Designing a minibinder for a DUF416 family protein

The target, a DUF416 family protein from Bacteroidota: MIVNKEVILSLGLLSEKDKSFFGLFCVKRISGLYELFDHLIELEKLEFPNKNYELISGIIKYLEESLLSNIDIQRSTIEGFTDELNSIPFDDLYGSCDEFMLAANVLSSIENLLNFHAKKGEKYIVKCIDLLINTINTIVSQHLFNIDDGISYEEKEHVLAKHYAREIEIELTFIEMLRKNASGNELMAFINDHLIFISQYENSFPNPNL

The starting binder, 71 residues long: HNPKLEFLIELLFEVAAEFIKENPDVKELTDEQQAYVINKTKARALEHGVIVNESEQFVLEYVLRKIIANK

Predicted complex (target, then binder):
């Protein structure tokens, strides 16, 4: 799966602040999938409260407030967040279920956004896009492969291609909003209108009811 | 719950342990080092008749960074 060439070129034209805002756009849209994972672990494993999601949402909130208010993003704060993410114990992630695949993408996406601020480099924002597209693929593919519906791989690939085309339109639209200096309220409203959750893809397949 | 992913993570731990033995001072992976470990893990999975898909590969990349960070 390849990040769309027009998106890459358009991203390259953005300022450093707007590249960060685009990274935030990618991270925030998938972040609820980590909250889902934390909730499922709590119900099934009974091991811990929703502390890791509090960290993730706090990082997102810090970046959001800094970008919307033109407040300089502090390197020491970024380094502290990175240390906290690295301190998440591996056993808290319980990594062998489908929900972990989505949660791991959220963690990787936030890590790349923080690295953009710590180390610079467009590659970190490109990775946020990769992880977002992969998250969509993972959600759609979980439905595709869990149902023996007699539908060909070619037809299933066509469904996936439609989701990629829609995602590309959303990404290019947000980049254009950034280039045209859309207000912070407009930018955040667009992000909130395009949050990614599992139920939005349940109708991407022929009726799974049998 | 996901036995394929469990198996892939176990293979990754084996390959990562070999990498750490050869590179004991590495604290943060370069892109080339990450690709080397991931590709070696995929090659071993293929020896067992298991093809790693892209979503599984992204999970393995995350887990690898955790292994290196916590070694």
């Amino acid at each position: 799966m390849i990040v769309n060439k027009e998106v890459i070129l358009s991203l390259g034209l953005l300022s450093e602040k707007d590249k960060s805002f685009f990274g935030l756009f990618c991270v925030k849209r998938i972040s609820g999938l980590y909250e889902l994972f934390d909730h499922l672990i709590e119900l099934e494993k009974l091991e811990f409260p929703n502390k890791n999601y509090e960290l993730i949402s706090g990082i997102i909130k810090y970046l959001e407030e800094s970008l919307l208010s033109n407040i300089d993003i502090q390197r020491s704060t970024i380094e502290g967040f990175t240390d906290e993410l690295n301190s998440i114990p591996f056993d808290d992630l319980y990594g062998s279920c489908d929900e972990f695949m989505l949660a791991a993408n959220v963690l990787s996406s936030i890590e790349n956004l923080l690295n953009f601020h710590a180390k610079k480099g467009e590659k970190y924002i490109v990775k946020c896009i990769d992880l977002l597209i992969n998250t969509i693929n993972t959600i759609v593919s979980q439905h595709l492969f869990n149902i023996d519906d007699g539908i060909s791989y070619e037809e299933k690939e066509h469904v996936l291609a439609k989701h990629y085309a829609r995602e590309i339109e959303i990404e290019l639209t947000f980049i254009e909003m950034l280039r045209k200096n859309a207000s912070g309220n407009e930018l955040m409203a667009f992000i909130n209108d395009h949050l990614i959750f599992i139920s939005q893809y349940e109708n991407s397949f022929p009726n799974p009811n049998l | 719950h996901n036995p394929k992913l469990e198996f892939l993570i176990e293979l990754l731990f084996e390959v990562a342990a070999e990498f750490i033995k050869e590179n004991p001072d590495v604290k943060e992976l370069t892109d080339e080092q990450q690709a080397y470990v991931i590709n070696k893990t995929k090659a071993r999975a293929l020896e067992h008749g298991v093809i790693v898909n892209e979503s599984e590969q992204f999970v393995l990349e995350y887990v690898l960074r955790k292994i290196i960070a916590n070694k």

The target's site is mostly helical. Its nonpolar F90, F100, M101, A104 and L107 sit among polar residues such as S96, E111, D130, N134 and T138. The binder meets it mainly with its first and third helices.

All structures and binding outcomes here come from computation, and none has been measured. Each round edits the template, meaning the best binder so far, and is compared with it.

Q: In round 1, what would you expect from E28G/S55N/R65Q? Binder E28 forms a salt bridge with target K119, S55 hydrogen-bonds to target N134 and T138, and R65 engages target S108 and E111.

A: Expect much weaker predicted binding. The variant cannot be placed reliably on the target. Removing two charge pairs may be costly, but the three edits cannot be separated.

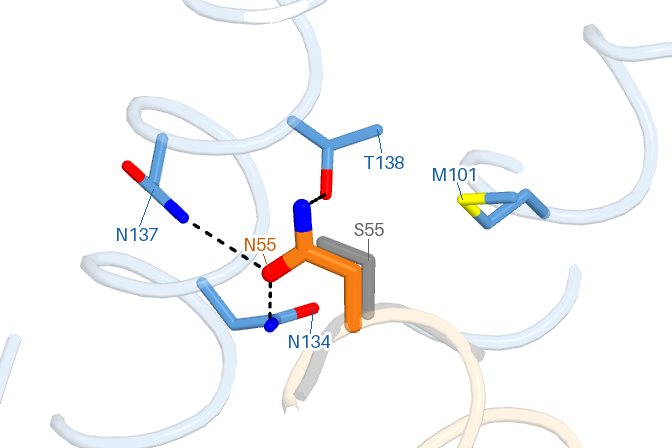
S55N near target N134 and T138, with the old side chain gray, the new one orange and target residues blue. The close-ups each come from a single predicted structure, whose polar contacts are dashed; the text goes by what most predictions agree on, which may be fewer bonds.

Q: In round 2, what does S55H do to the interaction? The serine, on the binder's third helix, bonds to target N134 and T138.

A: It greatly loosens the predicted interaction. Histidine bonds to target N137 and T138 but gives up N134, and binder N2 and E54 lose packing. The larger side chain probably disturbs how the helix sits.

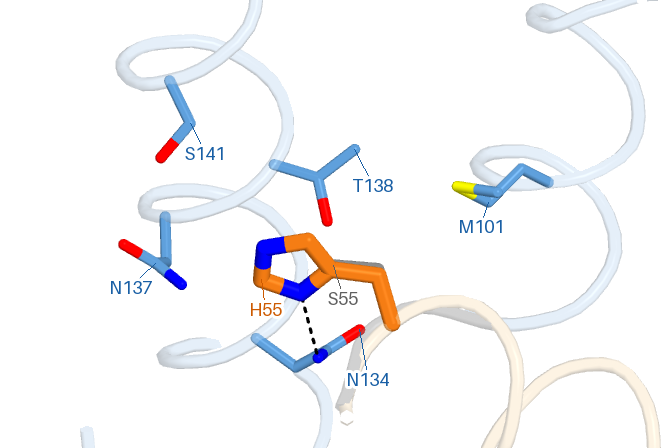
S55H beside target N134, N137 and T138.

Q: In round 3, how would you sum up L5Y? This first-helix leucine rests on target M101.

A: A steep predicted decline. Tyrosine lies against target C97 instead, and binder E6, V63 and K66 each lose a contact. A flexible leucine may fit the methionine better than a rigid ring does.

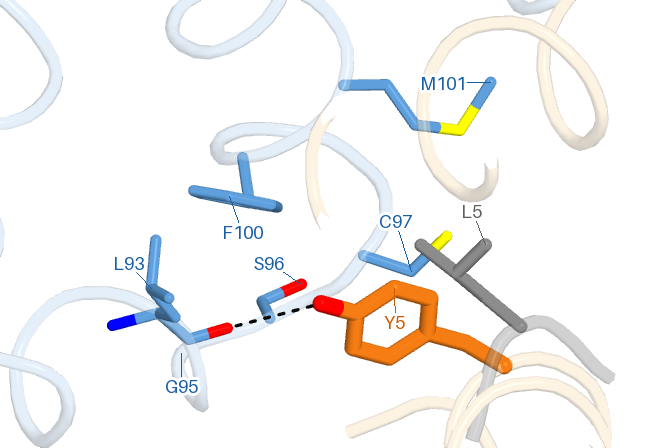
L5Y with target C97 and M101.

Q: In round 4, would V59N lose grip? The third-helix valine sits against target F100 and M101.

A: Yes, its predicted grip loosens sharply. Asparagine touches the same pair, while binder E6 and E54 lose packing. Burying an amide against nonpolar side chains likely costs it hydrogen bonds to water.

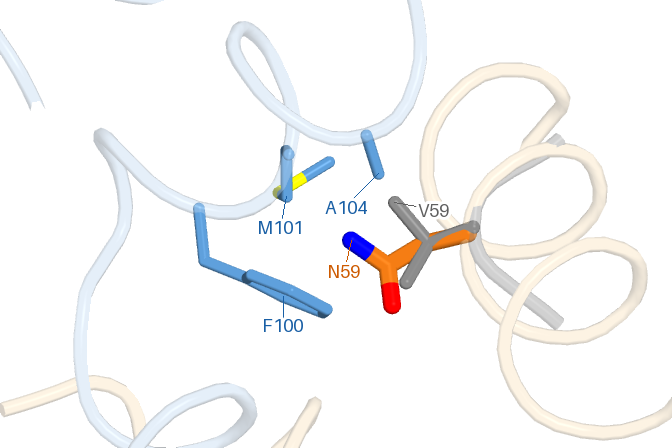
V59N facing target F100 and M101.

Q: In round 5, does I9V/Y62H lose or gain affinity? Binder I9 touches target G95, and Y62 spreads over target L93, F100, A104 and L107.

A: It loses much predicted affinity, and no dependable pose emerges. Both edits shrink a side chain, plausibly leaving the nonpolar surface poorly covered.

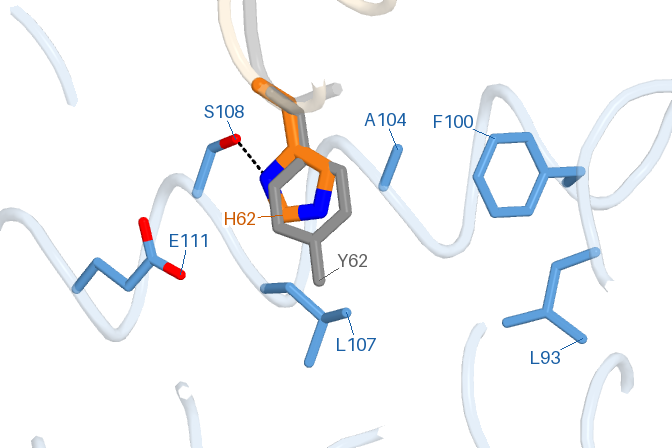
Y62H among target L93, F100, A104 and L107.

Q: In round 6, does E10R/F58Y push affinity up or down? Binder E10 has no lasting target contact, while F58 lies on target D130, L131 and N134.

A: Up, by prediction, and this becomes the template. Y58 keeps the ring's contacts and adds a hydrogen bond to target D130. R10 has no regular partner here. Binder I9 gains target F90, while V63 loses target F100. The hydroxyl is an attractive explanation, though arginine could also help by offsetting the target's negative charge.

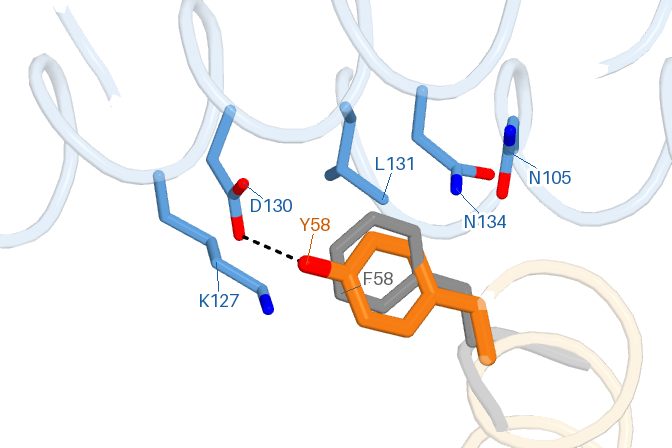
F58Y beside target D130, L131 and N134.

Q: In round 7, what would you expect from L5F/E54I? Binder L5 now touches target S96 and M101, and E54 bonds to the backbone of target M1.

A: Expect far weaker binding in the model. F5 meets target G95 and M101, while I54 only grazes target N134. The lost hydrogen bond, another ring at position 5, or both may be responsible.

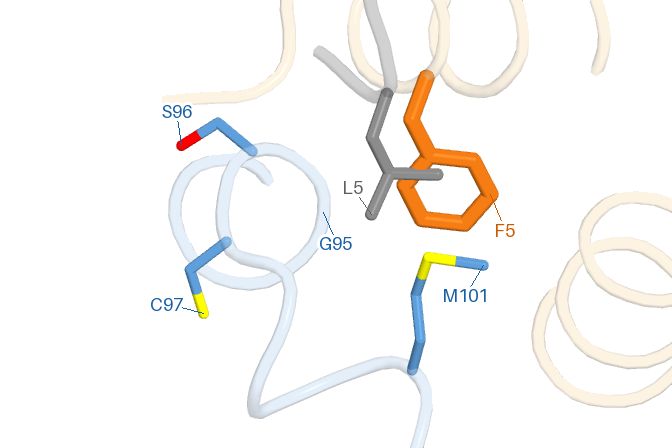
L5F near target G95, S96 and M101.

Q: In round 8, what does E6A do to the interaction? The first-helix glutamate leans on target S96.

A: It loosens the predicted interaction. Alanine hardly reaches that serine, suggesting that the longer side chain supplies useful packing.

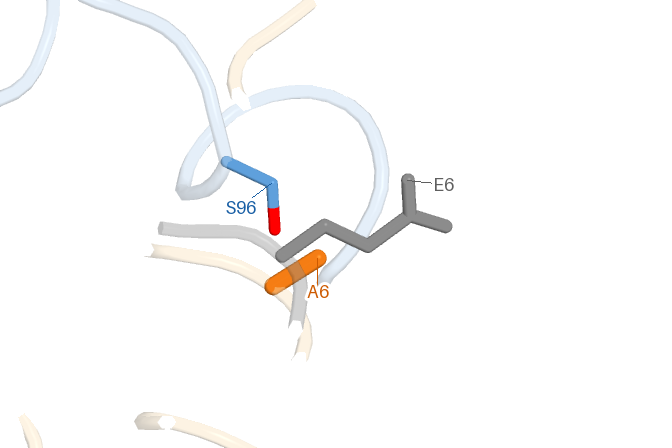
E6A next to target S96.

Q: In round 9, how would you sum up V59A? The valine still contacts target F100 and M101.

A: A predicted improvement, and the edit carries forward. Alanine keeps both contacts, and binder V63 regains target F100. Together with V59N, this suggests a tight nonpolar spot where a methyl group lets the helix settle.

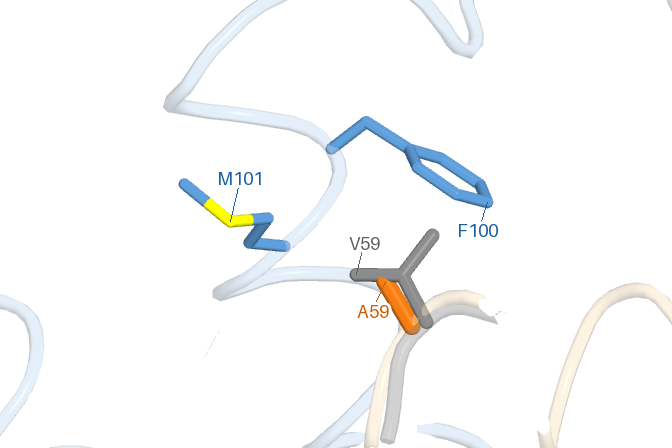
V59A facing target F100 and M101.

Q: In round 10, would R10K/E61R/Y62L lose grip? Binder R10 now pairs with target D92, E61 brushes target K127, and Y62 covers target F100, A104 and L107.

A: Yes, its modelled grip loosens greatly, with no trustworthy pose. Losing the ring at 62 may matter, as may putting arginine near a target lysine.

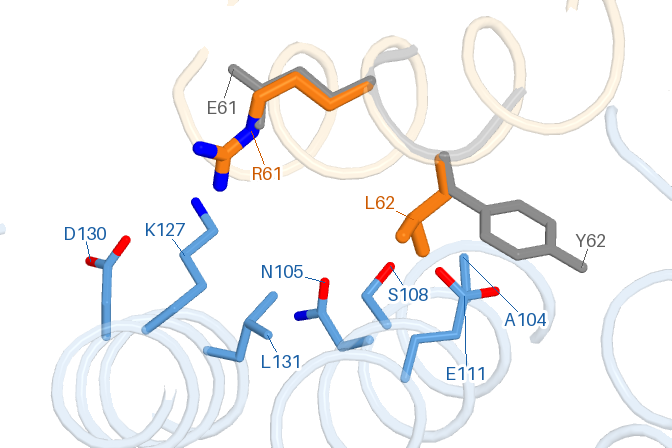
Y62L and E61R, laid onto the template's pose, near target A104, E111 and K127.

Q: In round 11, does S55Y lose or gain affinity? The serine now touches and bonds to target T138.

A: It loses predicted affinity. Tyrosine contacts target N137 and T138 and bonds to target S141, but binder L5 leaves target M101 and E54 loses its backbone bond. As with histidine, added reach seems to cost contacts elsewhere.

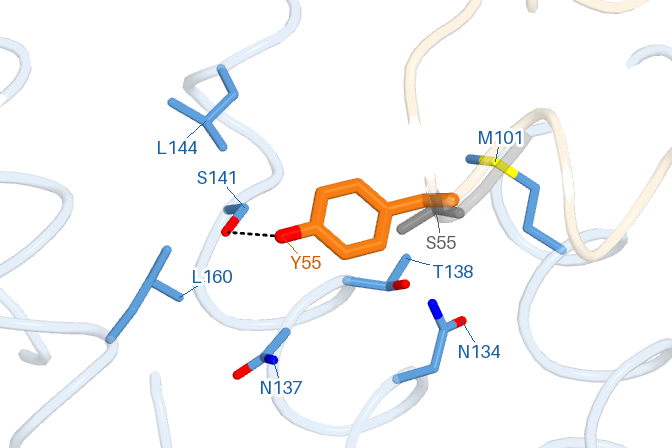
S55Y with target N137, T138 and S141.

Q: In round 12, does K66R push affinity up or down? This third-helix lysine bonds to the backbone of target L85, N86 and I88.

A: Neither direction, the prediction suggests, so the template stays. Arginine rests on target N86 without those bonds, and binder L5 gains target G95. Keeping the positive charge may be enough.

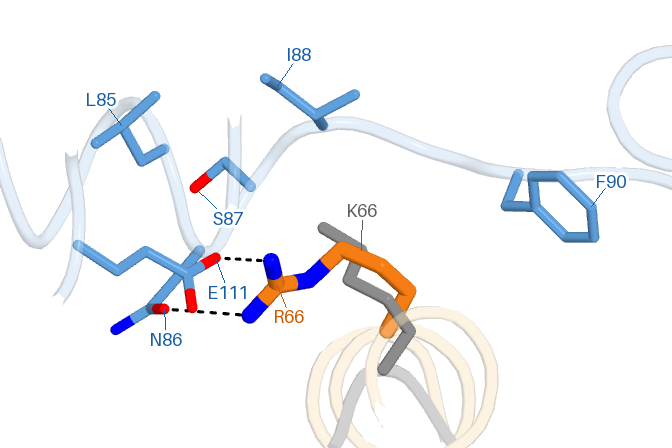
K66R near target L85, N86 and I88.

Q: In round 13, what would you expect from S55L/Y58V/V63M? Binder S55 bonds to target T138, Y58 to target D130, and V63 touches target F90 and F100.

A: Expect much weaker computed binding, without a clear pose. Two hydroxyls and a ring disappear while position 63 grows, and any of these could hurt.

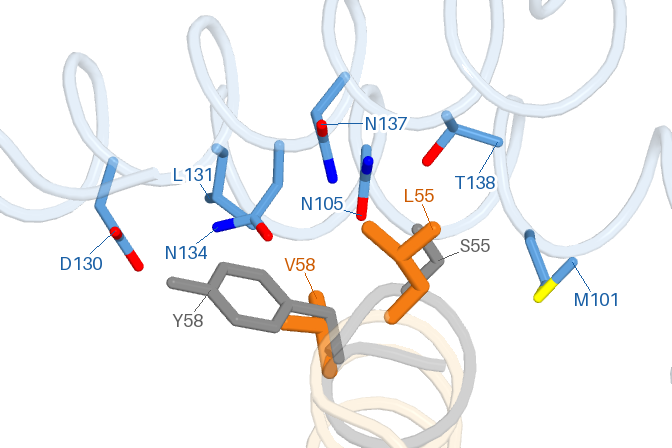
Y58V and S55L near target D130, L131, N134 and T138.

Q: In round 14, what does N2D/E28P/R65E do to the interaction? Binder N2 holds target S96, C97 and D98, E28 pairs with target K119, and R65 engages target S108 and E111.

A: It loosens the predicted interaction severely. D2 only skims target S96 and M101, P28 has no stable partner, and E65 sits close to target E111. Lost bonds and repulsion between like charges probably combine.

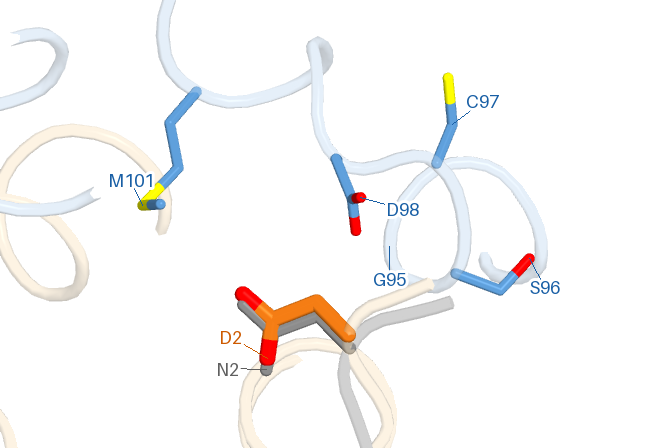
N2D beside target S96, C97 and D98.

Q: In round 15, how would you sum up F13L/A59Y? Binder F13 rests on target F90, and A59 on target F100 and M101.

A: A large predicted decline. L13 loses its contact. Y59 bonds to the backbone of target G95 and touches more residues, but binder N2, Y58 and V63 lose packing. Crowding at 59 is plausible, although F13L may share the blame.

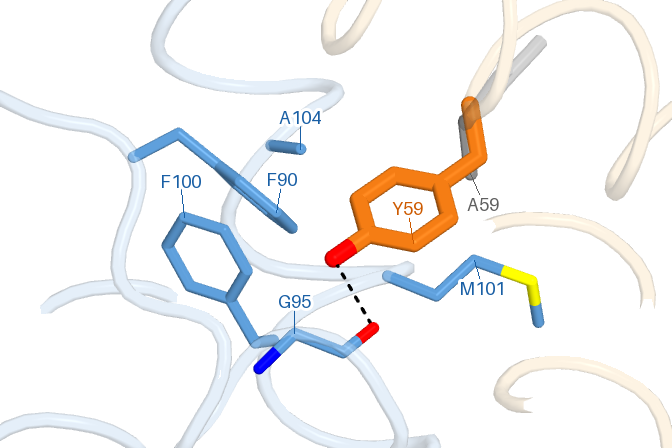
A59Y among target G95, F100, M101 and A104.

Q: In round 16, would E54G/S55R/K66Q lose grip? Binder E54 bonds to target M1, S55 to target T138, and K66 to the target backbone around N86.

A: Yes, its predicted grip loosens drastically, and its placement is uncertain. Glycine may destabilize the helix, arginine may crowd position 55, and glutamine removes a positive charge.

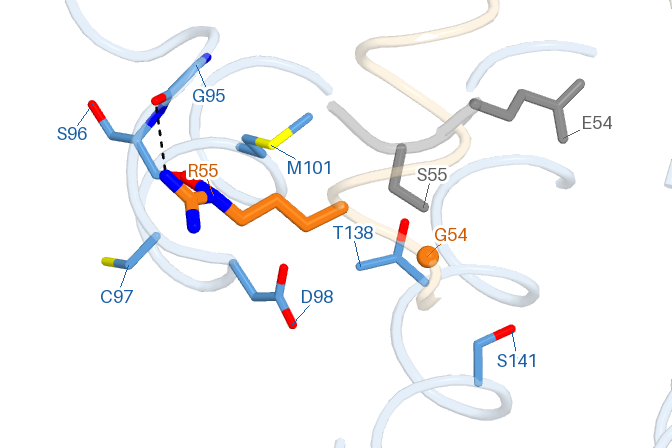
S55R and E54G with target M101, T138 and S141.

Q: In round 17, does D31W/E54Q/K66R lose or gain affinity? Binder D31, on the second helix, now has no consistent contact, E54 bonds to target M1, and K66 to the backbone of target L85, N86 and I88.

A: It gains predicted affinity, and all three edits are kept. W31 lies on target K123 and Y124, and both Q54 and S55 bond to target N134. R66 bonds to target N86, touches target F90 and forms a salt bridge with target E111. Since K66R alone changed little, the gain probably needs at least one of the other edits.

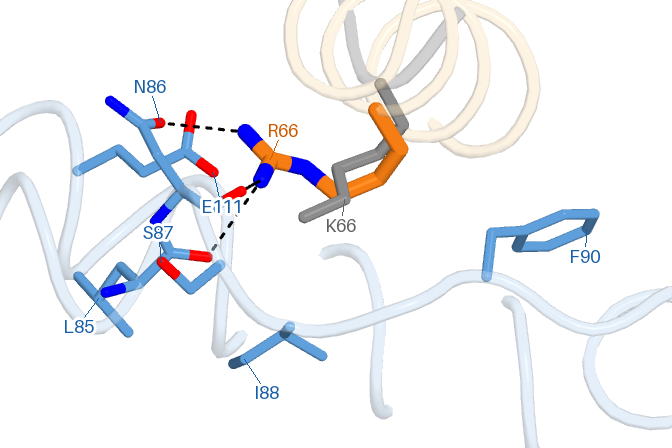
K66R with target N86, F90 and E111.

The best design carries E10R/D31W/E54Q/F58Y/V59A/K66R. It is predicted to bind far better than the start, with a confidently modelled interface.

Its sequence: HNPKLEFLIRLLFEVAAEFIKENPDVKELTWEQQAYVINKTKARALEHGVIVNQSEQYALEYVLRRIIANK

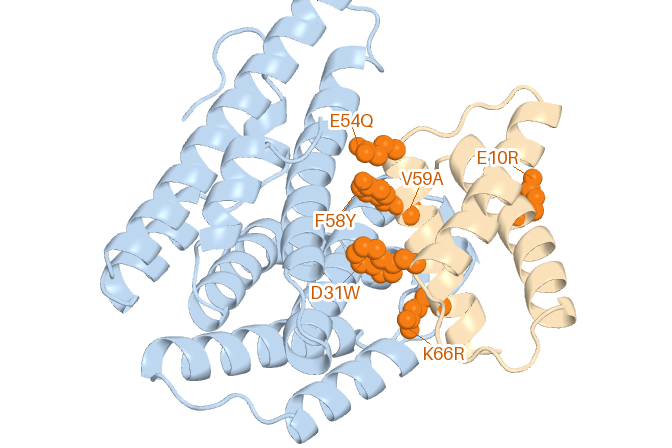
The final complex, with the target pale blue, the binder pale orange and side chains that differ from the start as orange spheres.

The predictions favor a close nonpolar fit over target F90, F100, M101, A104 and L107. The clearest preferences are alanine at binder position 59 and leucine at 5. Binder I9, F13, Y62 and V63 complete this core, though they were changed only alongside other edits.

Around the core, the predictions favor a small serine at binder position 55 for target N134 and T138, and retaining E6 over alanine. The best design also uses N2 against target S96 to D98, Q54 at target N134, Y58 at target D130 and W31 on target K123 and Y124. Its charges complement the target, with binder E28 facing target K119 and binder R65 and R66 facing target E111.

The predictions argue against rings at binder positions 5 and 55 and an amide at 59. On less direct evidence, they also disfavor bulk at 59, smaller side chains at 62 and negative charge at 65.